The target is a bacterial ParB/Srx family N-terminal domain-containing protein.

Target sequence: KTFMILPWAGCSLNPKDIHFMQSSIKNQTGAHTVLDNAKALSNGSLKPSDLPAIKVWKDPSGKIWTLDHRRLAAFKIAGLNEVPVQWATPKEIAGQMWKMTTKTNGESIILKLGDGIKQIIGG

Starting nanobody, numbered sequentially along the chain: QVQLVESGGGLVQAGGSLRLSCAASGFTIGDYDTAWYRQAPGKEREWVAAILSSDGTTKYADSVKGRFTISRDNAKNTVYLQMNSLKPEDTAVYYCYVIGDNKYWGQGTQVTVSA

Predicted starting complex, target first:
Amino acid sequence: KTFMILPWAGCSLNPKDIHFMQSSIKNQTGAHTVLDNAKALSNGSLKPSDLPAIKVWKDPSGKIWTLDHRRLAAFKIAGLNEVPVQWATPKEIAGQMWKMTTKTNGESIILKLGDGIKQIIGG
Amino acid sequence: QVQLVESGGGLVQAGGSLRLSCAASGFTIGDYDTAWYRQAPGKEREWVAAILSSDGTTKYADSVKGRFTISRDNAKNTVYLQMNSLKPEDTAVYYCYVIGDNKYWGQGTQVTVSA
Repeated sequence: KTFMILPWAGCSLNPKDIHFMQSSIKNQTGAHTVLDNAKALSNGSLKPSDLPAIKVWKDPSGKIWTLDHRRLAAFKIAGLNEVPVQWATPKEIAGQMWKMTTKTNGESIILKLGDGIKQIIGG
Repeated sequence: QVQLVESGGGLVQAGGSLRLSCAASGFTIGDYDTAWYRQAPGKEREWVAAILSSDGTTKYADSVKGRFTISRDNAKNTVYLQMNSLKPEDTAVYYCYVIGDNKYWGQGTQVTVSA
């Protein structure tokens, strides 16, 4: 075990190539929203490197999925072409496969804004 | 603030039943996918059951299918795990897990099933 070996610096992907496992997410939890983070990412006041890398995994067909839907949604809204990623371990994938609820083959996710209001991200 | 409080664990004989509760405060649990995980001594934490926010679909690990039922009561902001036909192999600490940008775990509730 080497404390100083980082999950490969410069490991990044285009958000267009990453798919949502889940069908929906909530915009606000606590003090933060997906939409506010997306705006900050768009105008440069927040950098992707300021956020924890999203965990991703590749299925047998080569399709790339994320475990971290809120951040991917923000990245896609912001129109970013490159974001830091971290590859999930087999154990992480197996323990979270129940998240596979997409009805769009991972192309989109419903962002719940509250009071019945929804926004479709991706597509 | 955001809290998850698990309850309902205890000691029970094989064949018995327990109902676990995961009560949420500070957020609406029905807007999130919620899952139960368990960890037996010396073993890795494993997924048990989940209930999906989008349509209420329930999912179960093969080892508990037919014996455990996950449900949600939105009025009480609580997710339940009804555990029937308990086996000694079900002995574990059970954790509630709510999926959002923040990942919330409860502190766990002990279930012990005696032979």

None of these binders was made or tested, so every structure and binding effect described here is a computed prediction.

What does S54A do in the binder's CDR2? Its predicted effect is positive, and this variant becomes the best design so far. Ser54 only grazed the target's Ser24, whereas Ala54 rests against Ser24 and Ile25 and makes a backbone hydrogen bond to Lys112. Dropping the hydroxyl probably lets the loop settle closer to this strand of the target.

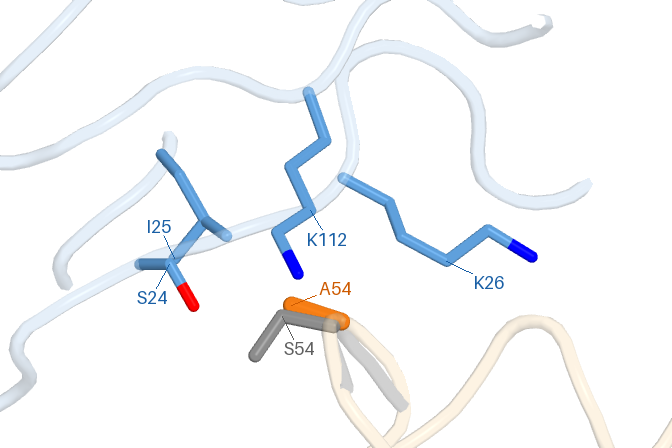
S54A beside the target's Ser24, Ile25, Lys26 and Lys112, with the old side chain overlaid in gray, the new one in orange and target residues in blue. Only one of the repeated predictions is pictured each time, with dashes for its possible hydrogen bonds; the text goes by what most predictions agree on, which may be fewer bonds.

How does the design respond to D101G in CDR3? The predicted effect is strongly negative. The binder's Asp101 formed a salt bridge with Arg70, in a target helix, and with glycine there the binder can no longer be placed reliably. Either the lost charge or a more flexible loop could be responsible.

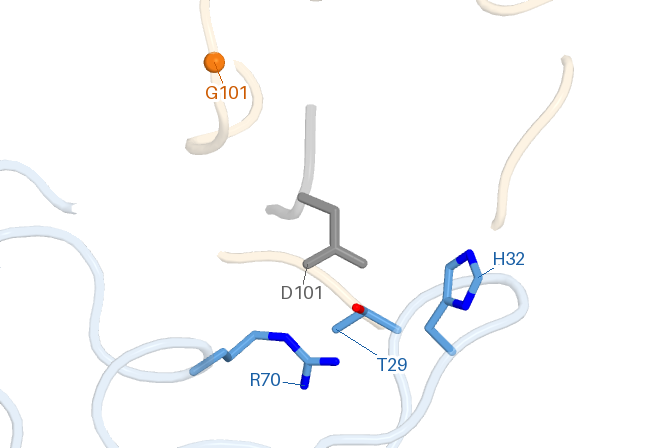
D101G laid onto the earlier pose, near the target's Thr29, His32 and Arg70.

And what about D101N at the same position? Here too the predicted effect is strongly negative, with no dependable binding arrangement. Asparagine has nearly the shape of aspartate but is neutral, so it cannot form the salt bridge with the target's Arg70. This points to charge as the property that matters.

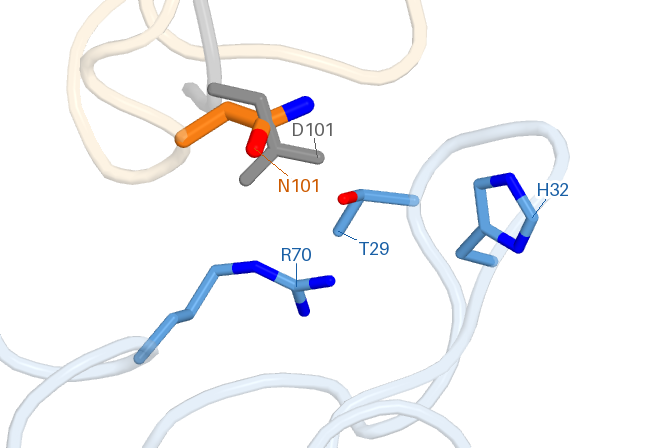
D101N with the target's Thr29, His32 and Arg70.

What follows from L52S in CDR2? A large negative effect is predicted, and the binder's position becomes uncertain. Leu52 lay against the target's Trp98, as do the binder's Asp33, Ala35, Trp47, Ala50 and Ile99. Small, polar serine would likely leave a gap in this mostly hydrophobic pocket around the tryptophan ring.

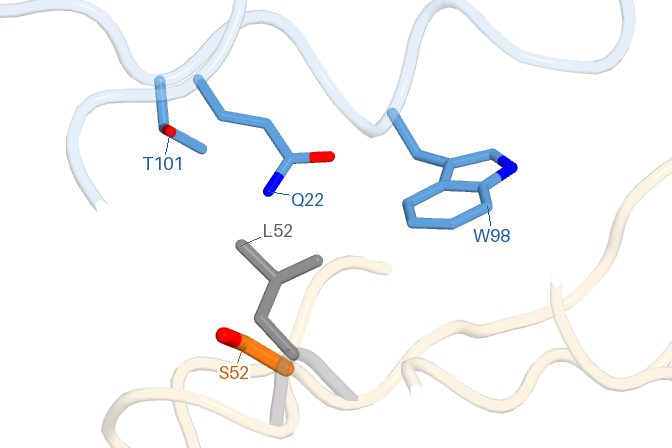
L52S overlaid on the earlier pose, with the target's Gln22, Trp98 and Thr101.

How do Y32H in CDR1 and D101G fare together? Their predicted effect is strongly negative, and no convincing complex emerges. The binder's Tyr32 had leaned on the target's Thr29, while Asp101 paired with Arg70. Since D101G was already very damaging alone, this variant says little about histidine except that it does not make up for that loss.

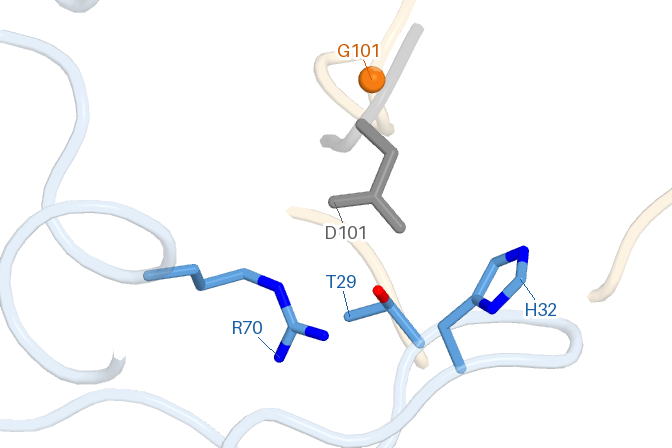
D101G in the earlier pose, alongside the target's Thr29, His32 and Arg70.

What happens with K59F in CDR2? The mutation has a large negative predicted effect, leaving the binding mode unresolved. Lys59 rested against Thr101 in a target loop. Phenylalanine is rigid, bulky and unable to donate a side-chain hydrogen bond, so it may suit this polar spot less well than a flexible lysine.

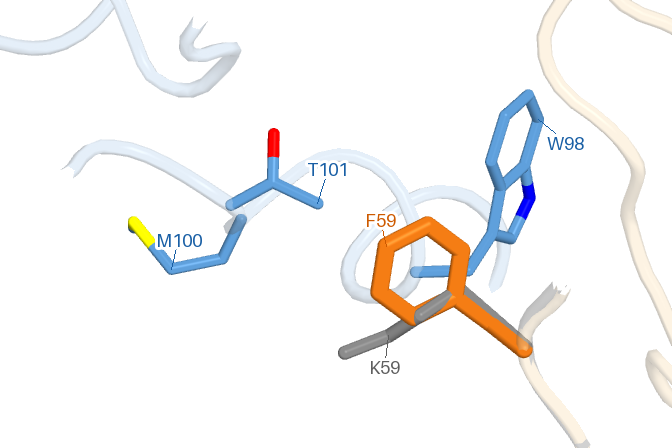
K59F superimposed on the earlier pose, near the target's Trp98, Met100 and Thr101.

What comes of pairing Y32H with D55E in CDR2? The predicted effect is strongly positive, making this the best design so far. His32 keeps the tyrosine's contact with the target's Thr29 and adds a hydrogen bond to Arg70. Asp55 only brushed the target's Ser23, Ser24 and Lys112, but the longer Glu55 hydrogen-bonds to the side chain and backbone of Ser23, and both bonds to and lies against Thr101.

Neighboring binder residues adjust too. Asp31 gives up its salt bridge with the target's Lys26 and its contacts with Thr29 and Gly30, gaining contact with Gln28 and a backbone hydrogen bond to Arg70. The binder's Ser53 now meets Lys26. Both mutations plausibly help by bringing polar groups within reach of partners, but the credit cannot be divided between them.

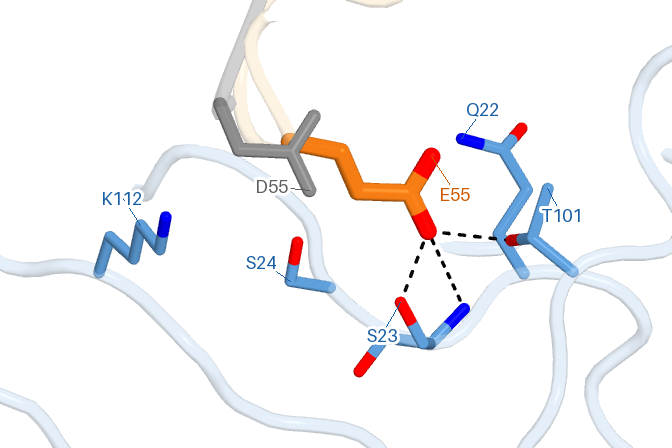
D55E among the target's Gln22, Ser23, Ser24, Thr101 and Lys112.

Where does Y97T, at the base of CDR3, lead? Its predicted effect is strongly negative, and the binder has no well-defined placement. Tyr97 made only glancing contact with the target's Gln96, which does not explain so large a loss. The ring may support the binder's own loop structure.

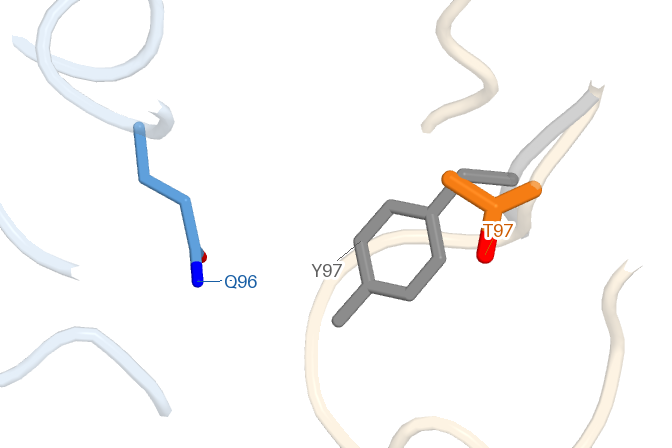
Y97T laid onto the earlier pose, next to the target's Gln96.

What do D31Y in CDR1 and A54Y in CDR2 do as a pair? Together they have a large negative predicted effect and yield no reliable complex. Asp31 touched the target's Gln28 and bonded through its backbone to Arg70, while Ala54 sat close against Ser24 and Ile25. Backbone contacts at both sites suggest little room for a tyrosine ring, though either mutation could be the cause.

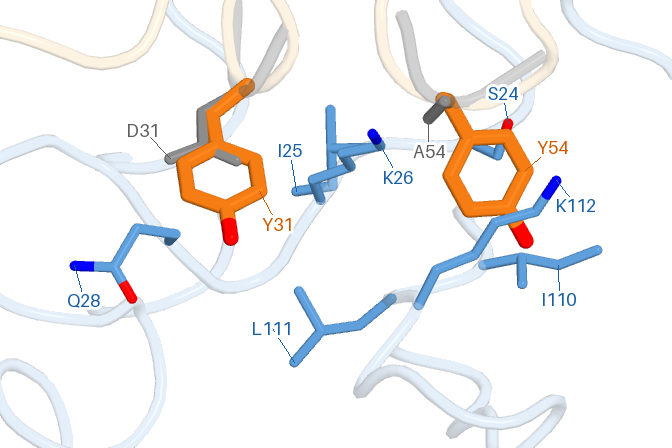
A54Y and D31Y in the earlier pose, with target residues including Ser24, Ile25, Lys26, Gln28 and Lys112.

How is D33F received in CDR1? The predicted effect is negative by a wide margin, with the binding geometry left uncertain. Asp33 hydrogen-bonded to the target's Gln22 while lining the pocket for Trp98. An aromatic ring can be a good partner for tryptophan, but here it removes that hydrogen bond and probably crowds an occupied space.

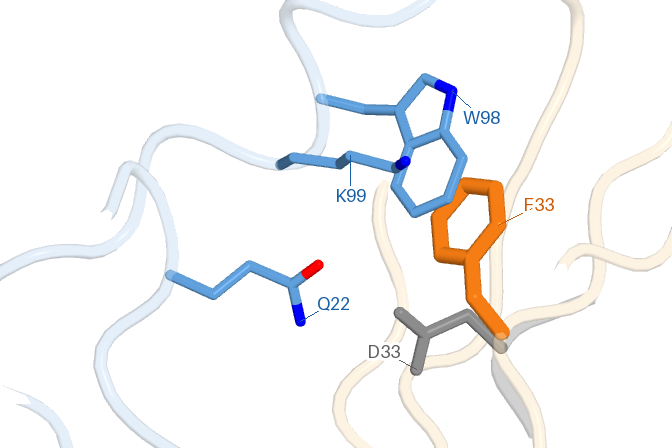
D33F overlaid on the earlier pose, with the target's Gln22, Trp98 and Lys99.

What does the charge reversal D31K bring? It brings a strongly negative predicted effect, and the binder cannot be positioned with confidence. Asp31 sat against the target's Gln28, near the positively charged Lys26 and Arg70, which could repel a lysine. Like the earlier tyrosine, lysine is also larger than aspartate, so both size and charge may count.

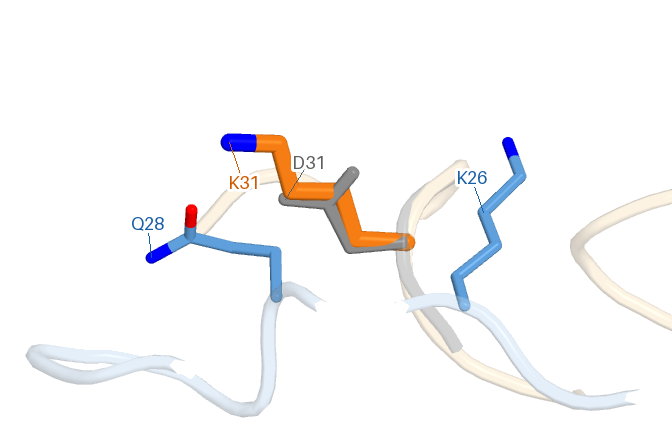
D31K superimposed on the earlier pose, near the target's Lys26 and Gln28.

What changes with E55Q in CDR2? The predicted effect is negative, though the complex still forms in the model. Gln55 retains hydrogen bonds to the target's Ser23 and Thr101, but loses the bond to the Ser23 backbone and the close packing with Thr101. A charged carboxylate appears to engage these hydrogen-bond donors better than an amide of similar length.

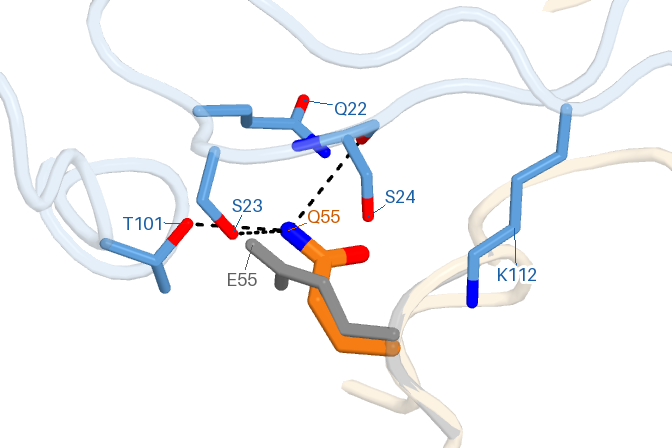
E55Q with the target's Gln22, Ser23, Ser24, Thr101 and Lys112.

How does T57I, also in CDR2, turn out? A positive effect is predicted, and the variant takes over as the best design so far. Thr57 had no persistent contact with the target, and Ile57 only skims Thr101.

More happens around it. The binder's Glu55 lets go of the target's Ser23 and packs less closely with Thr101, while gaining a hydrogen bond to Gln22 and another, through its own backbone, to Ser24. The binder's Lys59 gains a hydrogen bond to the backbone of the target's Trp98. The benefit may therefore come indirectly, from how the loop sits.

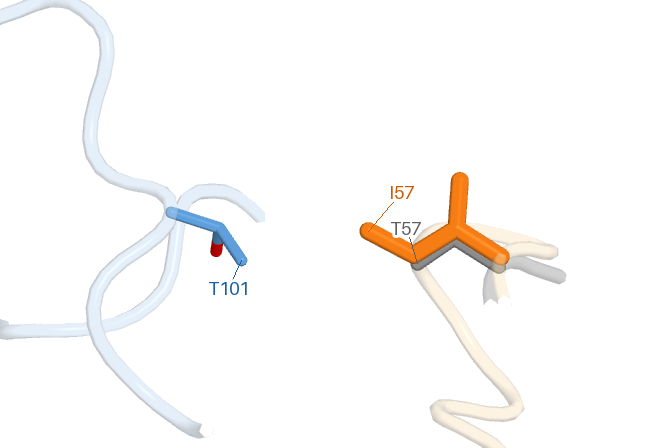
T57I next to the target's Thr101.

Returning to CDR3, what does D101L do? The predicted effect is strongly negative, and no trustworthy placement is found. In the best design so far, Asp101 no longer has its salt bridge and only lightly touches the target's Thr29 and Arg71, so direct contacts do not explain the loss. Its charge may still complement the nearby arginines from a distance, which leucine cannot do.

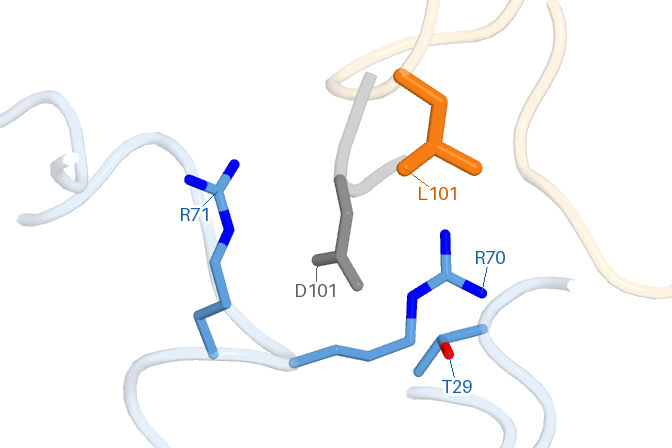
D101L in the earlier pose, near the target's Thr29, Arg70 and Arg71.

What results from combining D33Y in CDR1 with E55G in CDR2? The pair's predicted effect is large and negative, with no clear binding mode. Both original residues hydrogen-bonded to the target's Gln22; Asp33 also flanked Trp98, and Glu55 also bonded to Thr101 and Ser24. Tyrosine may crowd the pocket, as suspected for phenylalanine, and glycine has no side chain to bond with, but their effects cannot be separated.

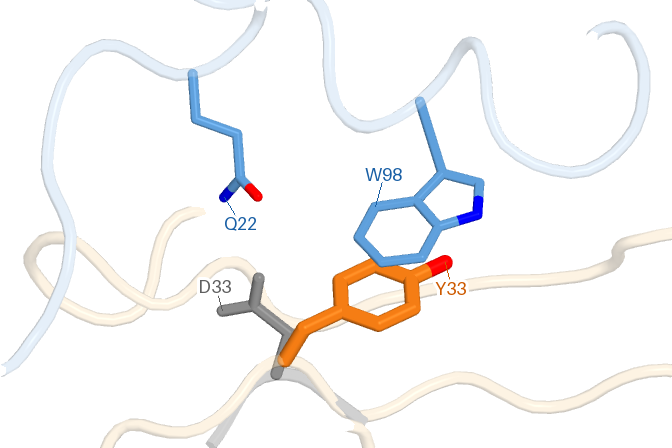
D33Y laid onto the earlier pose, beside the target's Gln22 and Trp98.

How does the design take D101Y in CDR3? Once more the predicted effect is strongly negative and the binder's placement is unreliable. Tyrosine puts a large ring where Asp101 just reached the target's Thr29 and Arg71. Glycine, asparagine, leucine and tyrosine differ widely in size and polarity, so their shared lack of negative charge is the simplest explanation.

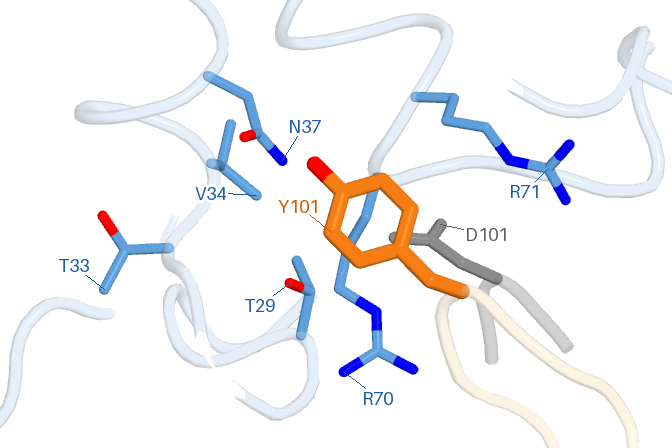
D101Y overlaid on the earlier pose, with target residues including Thr29, Asn37, Arg70 and Arg71.

What difference does I99L make in CDR3? The predicted effect is about neutral, and the best design so far keeps Ile99. Leucine preserves the backbone hydrogen bond to the target's Arg70 but loses isoleucine's close contact with Trp98 and Lys99. Meanwhile, Glu44 in the binder's framework comes to rest against the target's Lys91, which may offset that loss.

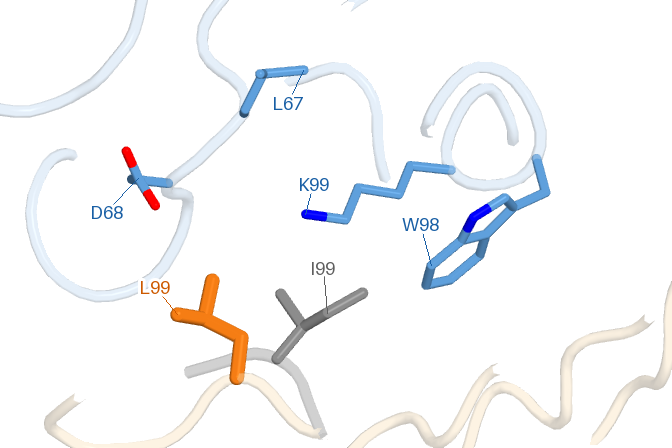
I99L with the target's Leu67, Asp68, Trp98 and Lys99.

What happens when G30S in CDR1 accompanies L52V in CDR2? The predicted effect is strongly negative. Ser30 keeps glycine's backbone hydrogen bond to the target's Lys26, and Val52, like leucine, touches Trp98, but the surrounding contacts shift. The binder's His32 loses its hydrogen bond to Arg70, Asp31 trades Gln28 for a salt bridge with Lys26, and Glu55 turns from Gln22 back to Ser23. The shorter valine may fill the pocket less well, or serine may reshape CDR1; this variant cannot tell which.

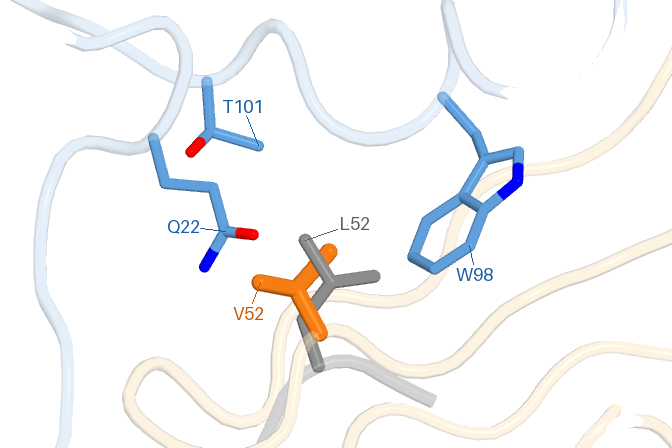
L52V beside the target's Gln22, Trp98 and Thr101.

The best design overall carries Y32H, S54A, D55E and T57I. Its predicted effect relative to the starting nanobody is strongly positive, and its interface is modelled with confidence.

Final sequence: QVQLVESGGGLVQAGGSLRLSCAASGFTIGDHDTAWYRQAPGKEREWVAAILSAEGITKYADSVKGRFTISRDNAKNTVYLQMNSLKPEDTAVYYCYVIGDNKYWGQGTQVTVSA

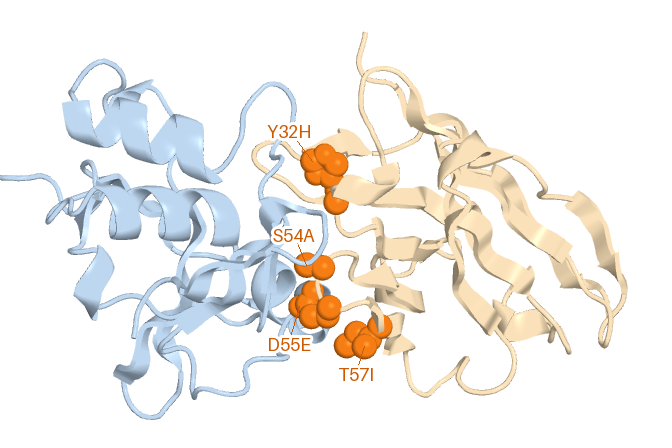
The whole final complex, with the target in pale blue, the binder in pale orange and the side chains that differ from the start as orange spheres.

Against this target, the predictions favor a snug pocket for its Trp98, built from the binder's Asp33, Ala35, Trp47, Ala50, Leu52, Lys59 and Ile99, with Tyr37 hydrogen-bonding to the tryptophan and to the backbone of the target's Gly95. Position 52 does best with a full-sized leucine, 33 with a small polar aspartate, and 59 with a lysine that can reach the target's backbone at Trp98 and Met100. Position 99 accepts isoleucine or leucine.

Around that pocket, they favor a small alanine at binder position 54 against the target's Ser24 and Ile25, glutamate at 55 for Gln22 and Thr101, and isoleucine at 57. Near the target's Arg70, the preferred binder combination is Asp31, a hydrogen-bonding His32 and a negatively charged Asp101.

The predictions argue against removing the charge at binder position 55 or 101, reversing it at 31, putting serine at 52, or placing aromatic rings at 33 or 59. Tyrosines at 31 and 54, and Ser30 with Val52, are disfavored as pairs. Light contact is no guarantee that a residue is free to change: the binder's Tyr97 and Asp101 scarcely meet the target, yet replacing either is predicted to be very costly.